# Substitutions in a minibinder against a chagasin-domain protein

An arginine stands on a strand of the target, offering a binder both a charged tip and a long hydrocarbon stem. Around it lie further strand residues and an acidic loop. The target is a proteinase inhibitor I42 chagasin domain-containing protein from Aequorivita, possibly a single domain of it, and the binder is a helical protein of 80 residues.

Target sequence: MSKIKLVTITFTLILFASCAGPYTYKDSGKTVELSVNDVFEIVLEGEPGSGYVWELDEPTSFVRLESISTENESGKDKFIFHFKAVAQGQETIFLEYSKEEAINKNFELKVVVGTLGAVL

Starting binder: DKEKYYNQYYYLKNKNLQLLKQIEQYISNPKLIKASLLIFEIIKDILENGGDPEIAIKIMKIESEILKLILKRAKEKAKQ

Every structure here, and every rise or fall in binding, is a computed prediction that no measurement has confirmed.

The arginine is the target's R64. At the start, the binder's first helix lays E3, Y6, N7 and Y10 against it, then continues across the site with Y11, N14, K15 and Q18. From the third helix, K75 reaches the target's E100. Each variant is compared with the parent, the best design so far, and all substitutions are in the binder.

## N to Q at position 7, K to E at position 61

What follows from lengthening an amide in the first helix and reversing a charge in the third?

Result: The variant ranks lower. The parent's N7 hydrogen-bonds to the backbone of the target's T60 and S61 and leans on R64, while its K61 has no lasting contact. The variant cannot be placed reliably. Glutamine may overshoot the backbone groups, though the charge reversal could also contribute.

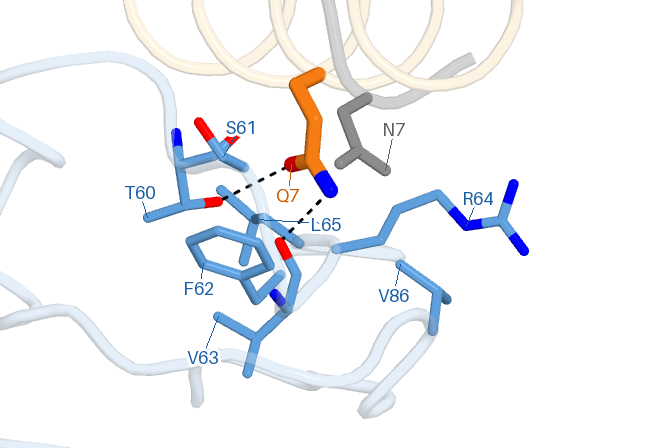
N to Q at position 7 near the target's T60, S61 and R64, with the old side chain gray, the new one orange and target residues blue. Dashes in these pictures mark polar contacts in a single prediction; only those that persist from model to model count as bonds in the text.

## E to Q at position 3, Y to W at position 11

How does the binder fare with an acid neutralized and an aromatic ring enlarged?

Result: It is predicted to bind more tightly. Position 3 trades its salt bridge with the target's R64 for a hydrogen bond and stays against V86. W11 covers the same target stretch as tyrosine, L56 through P59, but bonds to the backbone of L56 instead of D57. The binder's N14 loses its backbone bond to L65.

The broader indole may suit this stretch better, although the two substitutions cannot be separated. Both pass into the new parent.

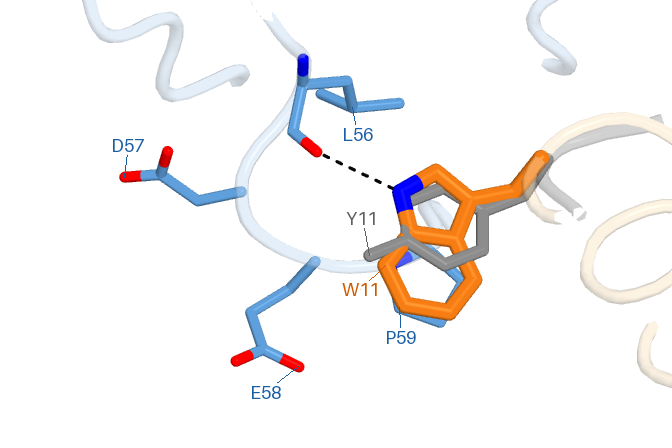
Y to W at position 11 beside the target's L56, D57, E58 and P59.

## Q to I at position 8, W to F at position 11

What if both of these first-helix side chains become purely hydrocarbon?

Result: This is a poorer predicted binder. I8 touches the target's P59 as glutamine did, and F11 still lies along L56 through P59. Phenylalanine has no hydrogen-bond donor, however, so the bond to the L56 backbone disappears. That loss is a plausible cause, even with the binder's N14 regaining its bond to L65, but I8 may share the blame.

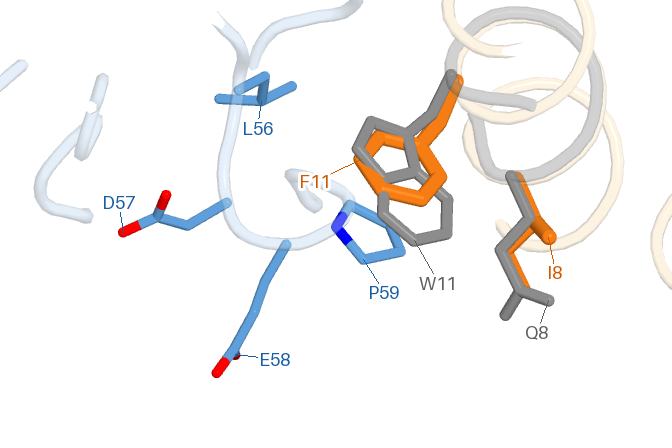
W to F at position 11 and Q to I at position 8, with the target's L56 through P59.

## N to Q at position 7, K to R at position 15

What comes of two substitutions that each preserve their chemical class?

Result: The variant ranks far lower, and no dependable binding arrangement emerges. The parent's K15 only grazes the target's E55, whereas N7 bonds to the backbone of T60 and S61. Both variants carrying Q7 have now fallen, which casts suspicion on the longer amide without isolating it.

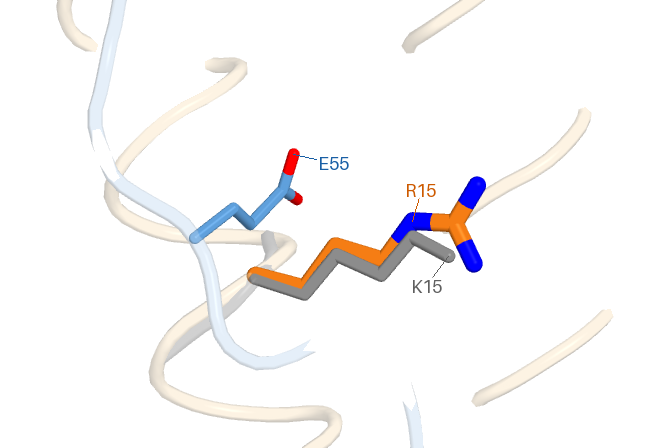
K to R at position 15 near the target's E55, with the variant overlaid on the parent's pose.

## W to S at position 11

Can a small hydroxyl stand in for the indole?

Result: The variant is predicted to bind far more weakly, and its position on the target becomes uncertain. Serine can donate a hydrogen bond, but it probably cannot reach the target's L56 backbone or cover L56 through P59 as W11 does. This lone substitution argues that bulk matters here.

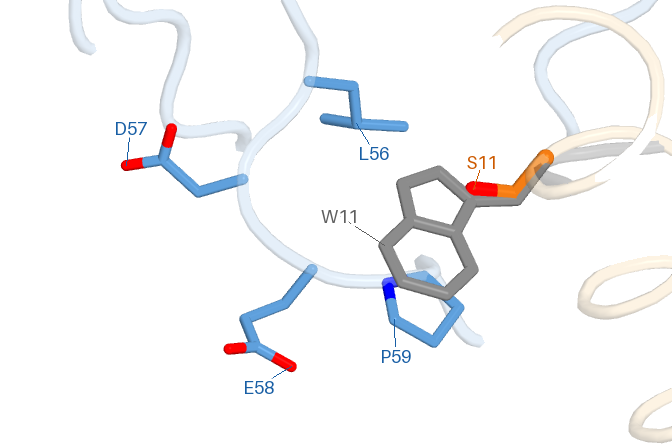
W to S at position 11, superimposed on the parent's pose beside the target's L56 through P59.

## Y to N at position 10

What does a short amide do in place of this ring?

Result: It makes a much poorer predicted binder. The parent's Y10 rests against the target's R64, and with asparagine the complex cannot be modelled convincingly. A short polar side chain presumably offers too little surface to the arginine's stem.

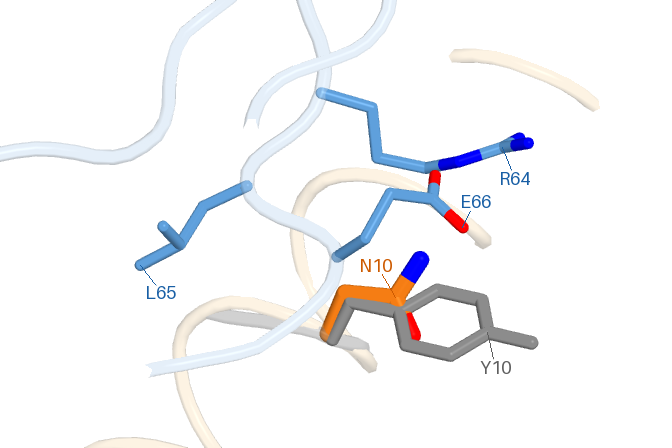
Y to N at position 10, overlaid on the parent's pose near the target's R64, L65 and E66.

## N to Y at position 7, W to K at position 11

Suppose position 7 gains a ring while position 11 takes a positive charge?

Result: The ranking drops steeply, with no trustworthy placement. Lysine might seem suited to the target's acidic D57 and E58, but it gives up the flat surface that W11 lays along them. Tyrosine is also much bulkier than the asparagine that reaches the T60 and S61 backbone. Either change could be responsible.

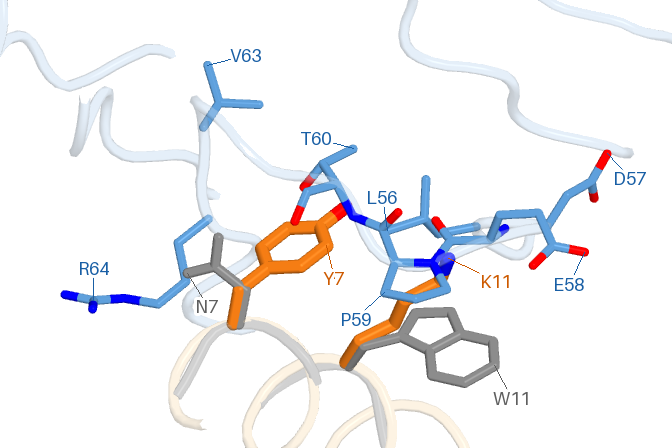
W to K at position 11 and N to Y at position 7, laid onto the parent's pose near the target's L56 through T60, V63 and R64.

## Y to E at position 6, N to H at position 14

How do an acid near the target's arginine and an imidazole farther along the helix perform?

Result: Predicted binding is far weaker, and the binder finds no clear seat. The parent's Y6 only brushes the target's R64. Its N14 nestles against L65, S67 and I68 and bonds to the backbone of E66 and I68. Histidine may not reproduce that amide geometry, but the effect of E6 remains entangled with it.

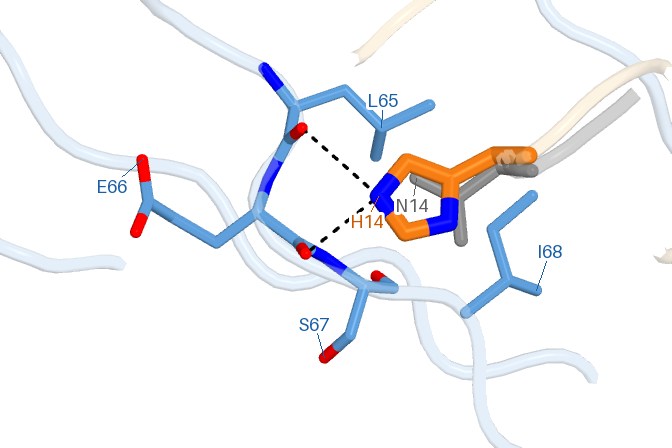
N to H at position 14 beside the target's L65, E66, S67 and I68.

## K to R at position 75

Does it matter which basic residue the third helix presents?

Result: Arginine ranks higher. Both side chains form a salt bridge with the target's E100, so the contacts alone do not explain the gain. The guanidinium group spreads its charge over several donors and may meet the carboxylate more favorably. R75 is carried forward.

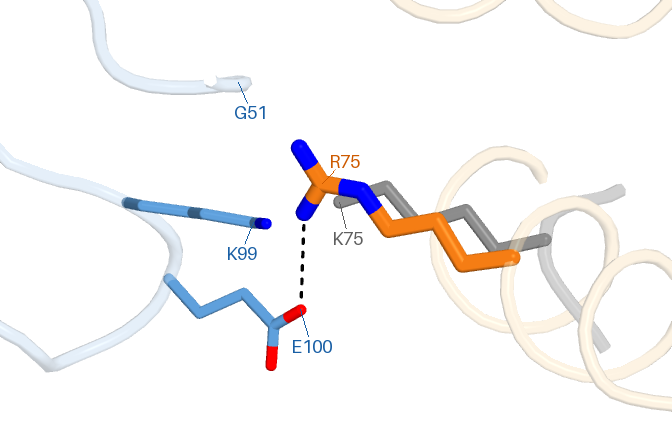
K to R at position 75 with the target's G51, K99 and E100.

## Y to H at position 6

What happens with a smaller, more polar ring here?

Result: The ranking is essentially unchanged. Histidine, like tyrosine, makes only glancing contact with the target's R64, so there seems little to gain or lose in this setting. The parent keeps Y6.

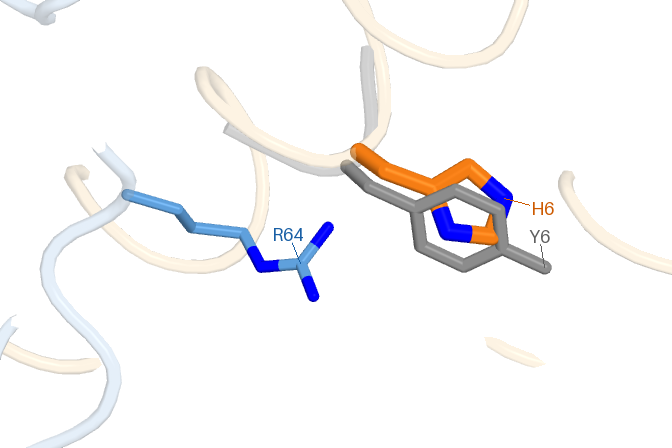
Y to H at position 6 next to the target's R64.

## Q to M at position 3, Y to Q at position 10

What if position 3 turns nonpolar while position 10 takes an amide?

Result: The variant is a far poorer predicted binder, with no well-defined complex. The parent's Q3 hydrogen-bonds to the target's R64 and to the V86 backbone, which methionine is ill-equipped to do. Q10 also removes the ring lying against R64. That echoes the asparagine result, though either substitution may contribute.

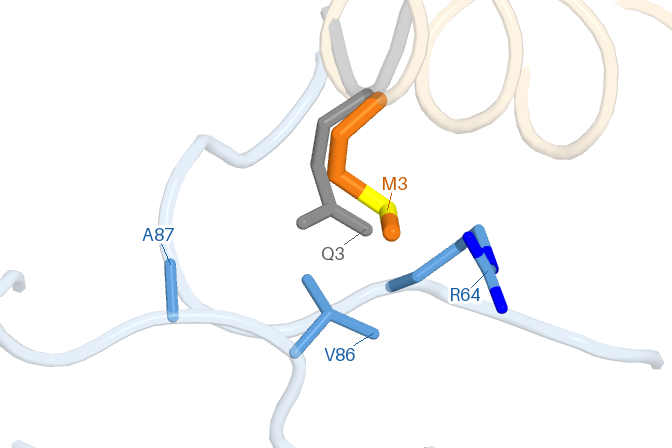
Q to M at position 3, overlaid on the parent's pose near the target's R64, V86 and A87.

## Y to M at position 10

How does a flexible, nonpolar chain compare with the ring?

Result: The variant is predicted to bind more tightly. M10 contacts the target's E66 as well as R64, where the parent's tyrosine meets only R64. Elsewhere, the binder's Y6 settles against R64 and its R75 against K99, while Q3 loses its hydrogen bond to R64.

Methionine plausibly molds itself to the hydrocarbon stems of the charged target residues. This variant becomes the parent.

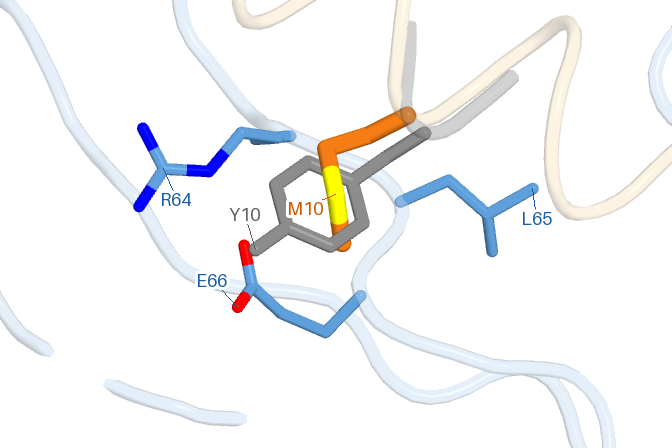
Y to M at position 10 beside the target's R64, L65 and E66.

## Y to H at position 6, S to T at position 36

What does histidine do in this parent, together with an added methyl group in the second helix?

Result: The variant ranks much lower and cannot be positioned with confidence. The binder's S36 has no regular contact with the target, but Y6 now sits against R64. Histidine may therefore cost more than before, although threonine could disturb the binder's own fold.

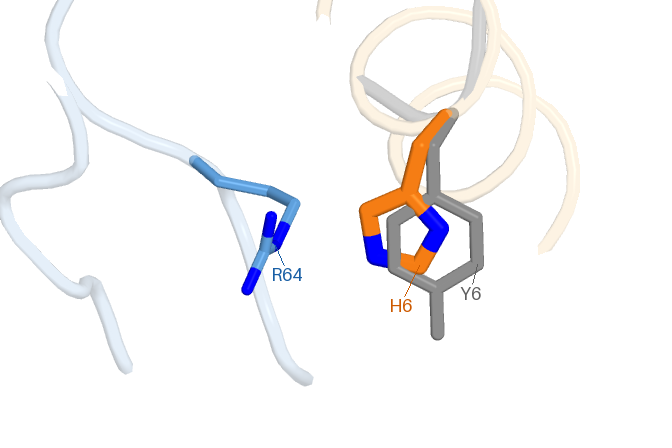
Y to H at position 6 near the target's R64, with the variant superimposed on the parent's pose.

## M to F at position 10

What about a side chain that is both nonpolar and aromatic?

Result: Phenylalanine is predicted to bind more weakly. It touches the target's R64 and E66 just as methionine does, leaving the difference unexplained by contacts. Since tyrosine also ranks below methionine, a rigid ring may simply fit less closely.

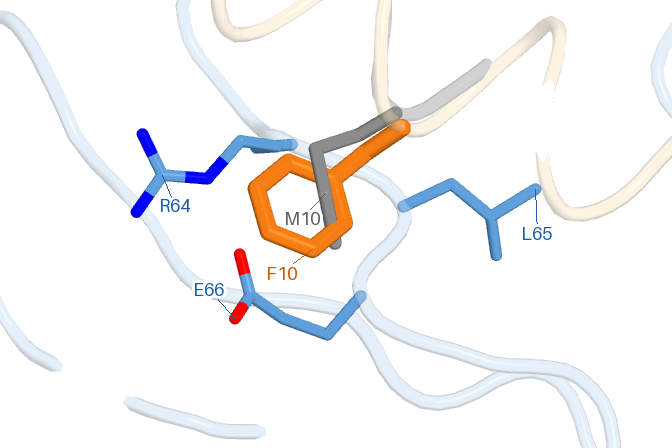
M to F at position 10 with the target's R64, L65 and E66.

## Y to H at position 6, E to D at position 24

How does histidine fare alongside a shortened acid later in the first helix?

Result: Predicted binding weakens sharply, and no credible arrangement is found. The parent's E24 makes no persistent target contact, though aspartate could destabilize the helix. Replacing Y6, which lies against the target's R64, is the change shared with the T36 variant and so the likelier cause.

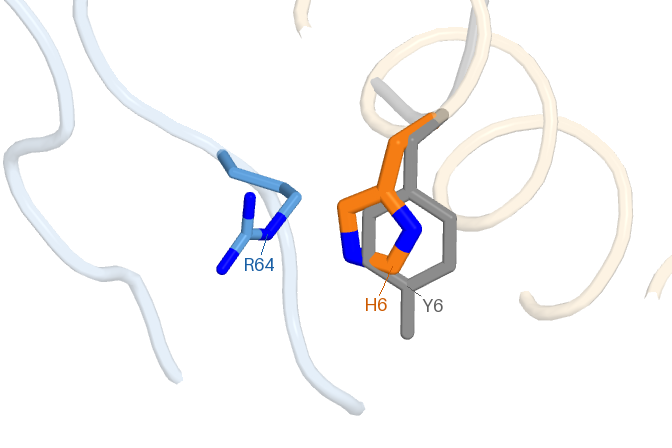
Y to H at position 6, laid onto the parent's pose beside the target's R64.

## Y to K at position 6, Q to I at position 8

What follows from a positive charge at one position and a branched hydrocarbon at the other?

Result: This pair ranks far lower, leaving the binder's placement unresolved. The parent's Y6 meets the target's R64, and its Q8 meets P59. Lysine would replace a ring with a like charge beside the arginine, a plausible penalty, but I8 has not been tested alone.

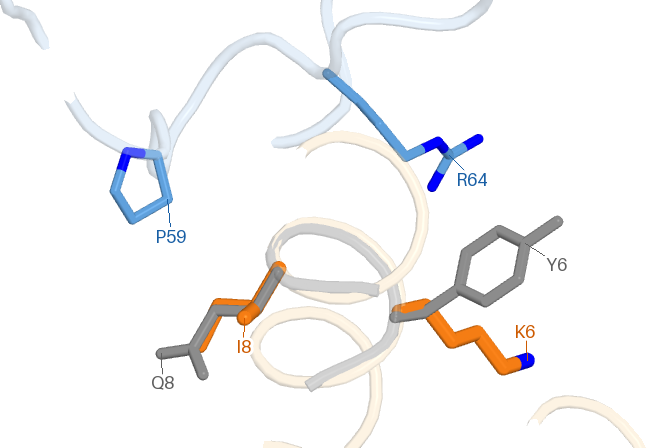
Y to K at position 6 and Q to I at position 8, overlaid on the parent's pose near the target's P59 and R64.

## Y to H at position 6, with M10 present

What does histidine do by itself in the current parent?

Result: It gives a far poorer predicted binder. The binder moves on the target, and H6 keeps no consistent contact where Y6 lay against R64. Histidine alone is thus enough to account for the drops seen with T36 and D24.

The same substitution was neutral when position 10 held tyrosine. M10 apparently makes the binder depend on Y6, so a tolerance found in one parent need not hold in the next.

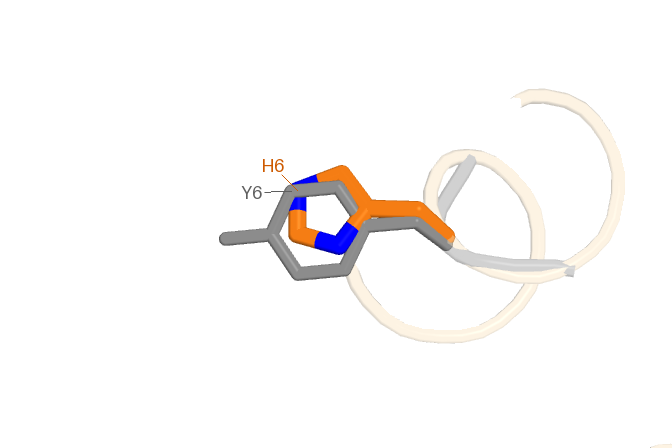
Y to H at position 6, with the old binder laid onto the new pose and no target residue near enough to draw.

## K to R at position 21, Q to R at position 22

How do neighboring arginines behave toward the far end of the first helix?

Result: The variant ranks far lower. R21 bonds to the target's I68 backbone, where lysine only skimmed I68 and T70, and R22 touches V53 as glutamine did. Meanwhile, the binder's R75 loses its contact with K99 and a hydrogen bond to the G51 backbone. Those losses may outweigh the new bond, though neither arginine can be singled out.

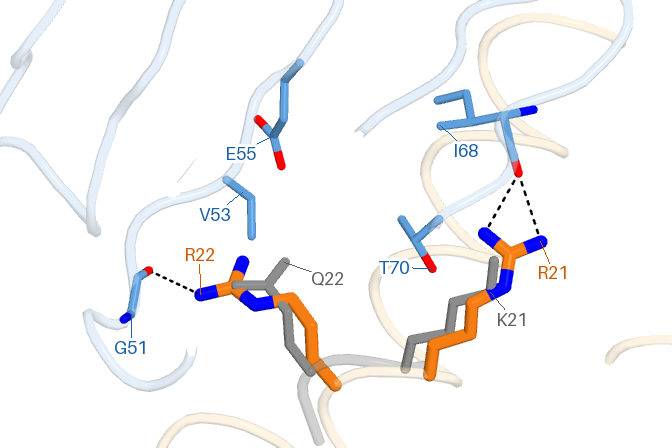
K to R at position 21 and Q to R at position 22, with the target's V53, E55, I68 and T70.

## Q to K at position 8

Does a positive charge beside the target's acidic loop make a difference?

Result: Predicted binding stays about the same. Lysine rests against the target's P59 as glutamine does and forms no salt bridge, which suggests that the stem supplies this contact. Q8 stays.

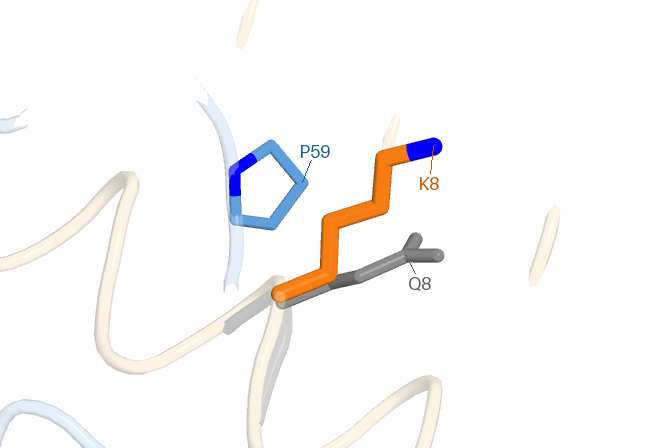
Q to K at position 8 beside the target's P59.

## The resulting design

The best design is the M10 variant, which also inherits Q3, W11 and R75. It ranks far above the starting binder, and its interface is predicted with confidence.

Final binder: DKQKYYNQYMWLKNKNLQLLKQIEQYISNPKLIKASLLIFEIIKDILENGGDPEIAIKIMKIESEILKLILKRAREKAKQ

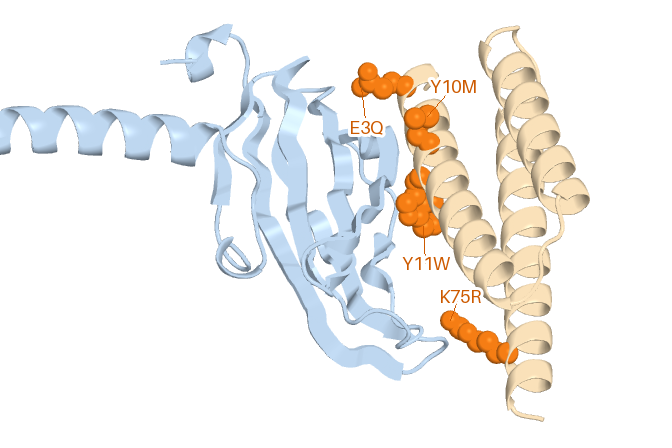
The whole final complex, with the target pale blue, the binder pale orange and side chains that differ from the start as orange spheres.

## What this target wants

The predictions favor a helix that sets nonpolar surface against the target's R64, with flexible methionine at binder position 10 and tyrosine at position 6. At position 11 they favor tryptophan, which covers the target's L56 through P59 and bonds to its backbone. Arginine is preferred to lysine at position 75, opposite the target's E100.

The short amides N7 and N14 bond to target backbone and appear worth keeping, though they were only changed in pairs. The binder's Q3, K15, Q18 and Q22 complete the modelled interface at V86, E55, W54 and V53, respectively, and position 8 accepts glutamine or lysine.

The predictions disfavor a small side chain at position 11, an amide or a ring in place of M10, histidine at position 6 once M10 is present, and arginines at 21 and 22 together.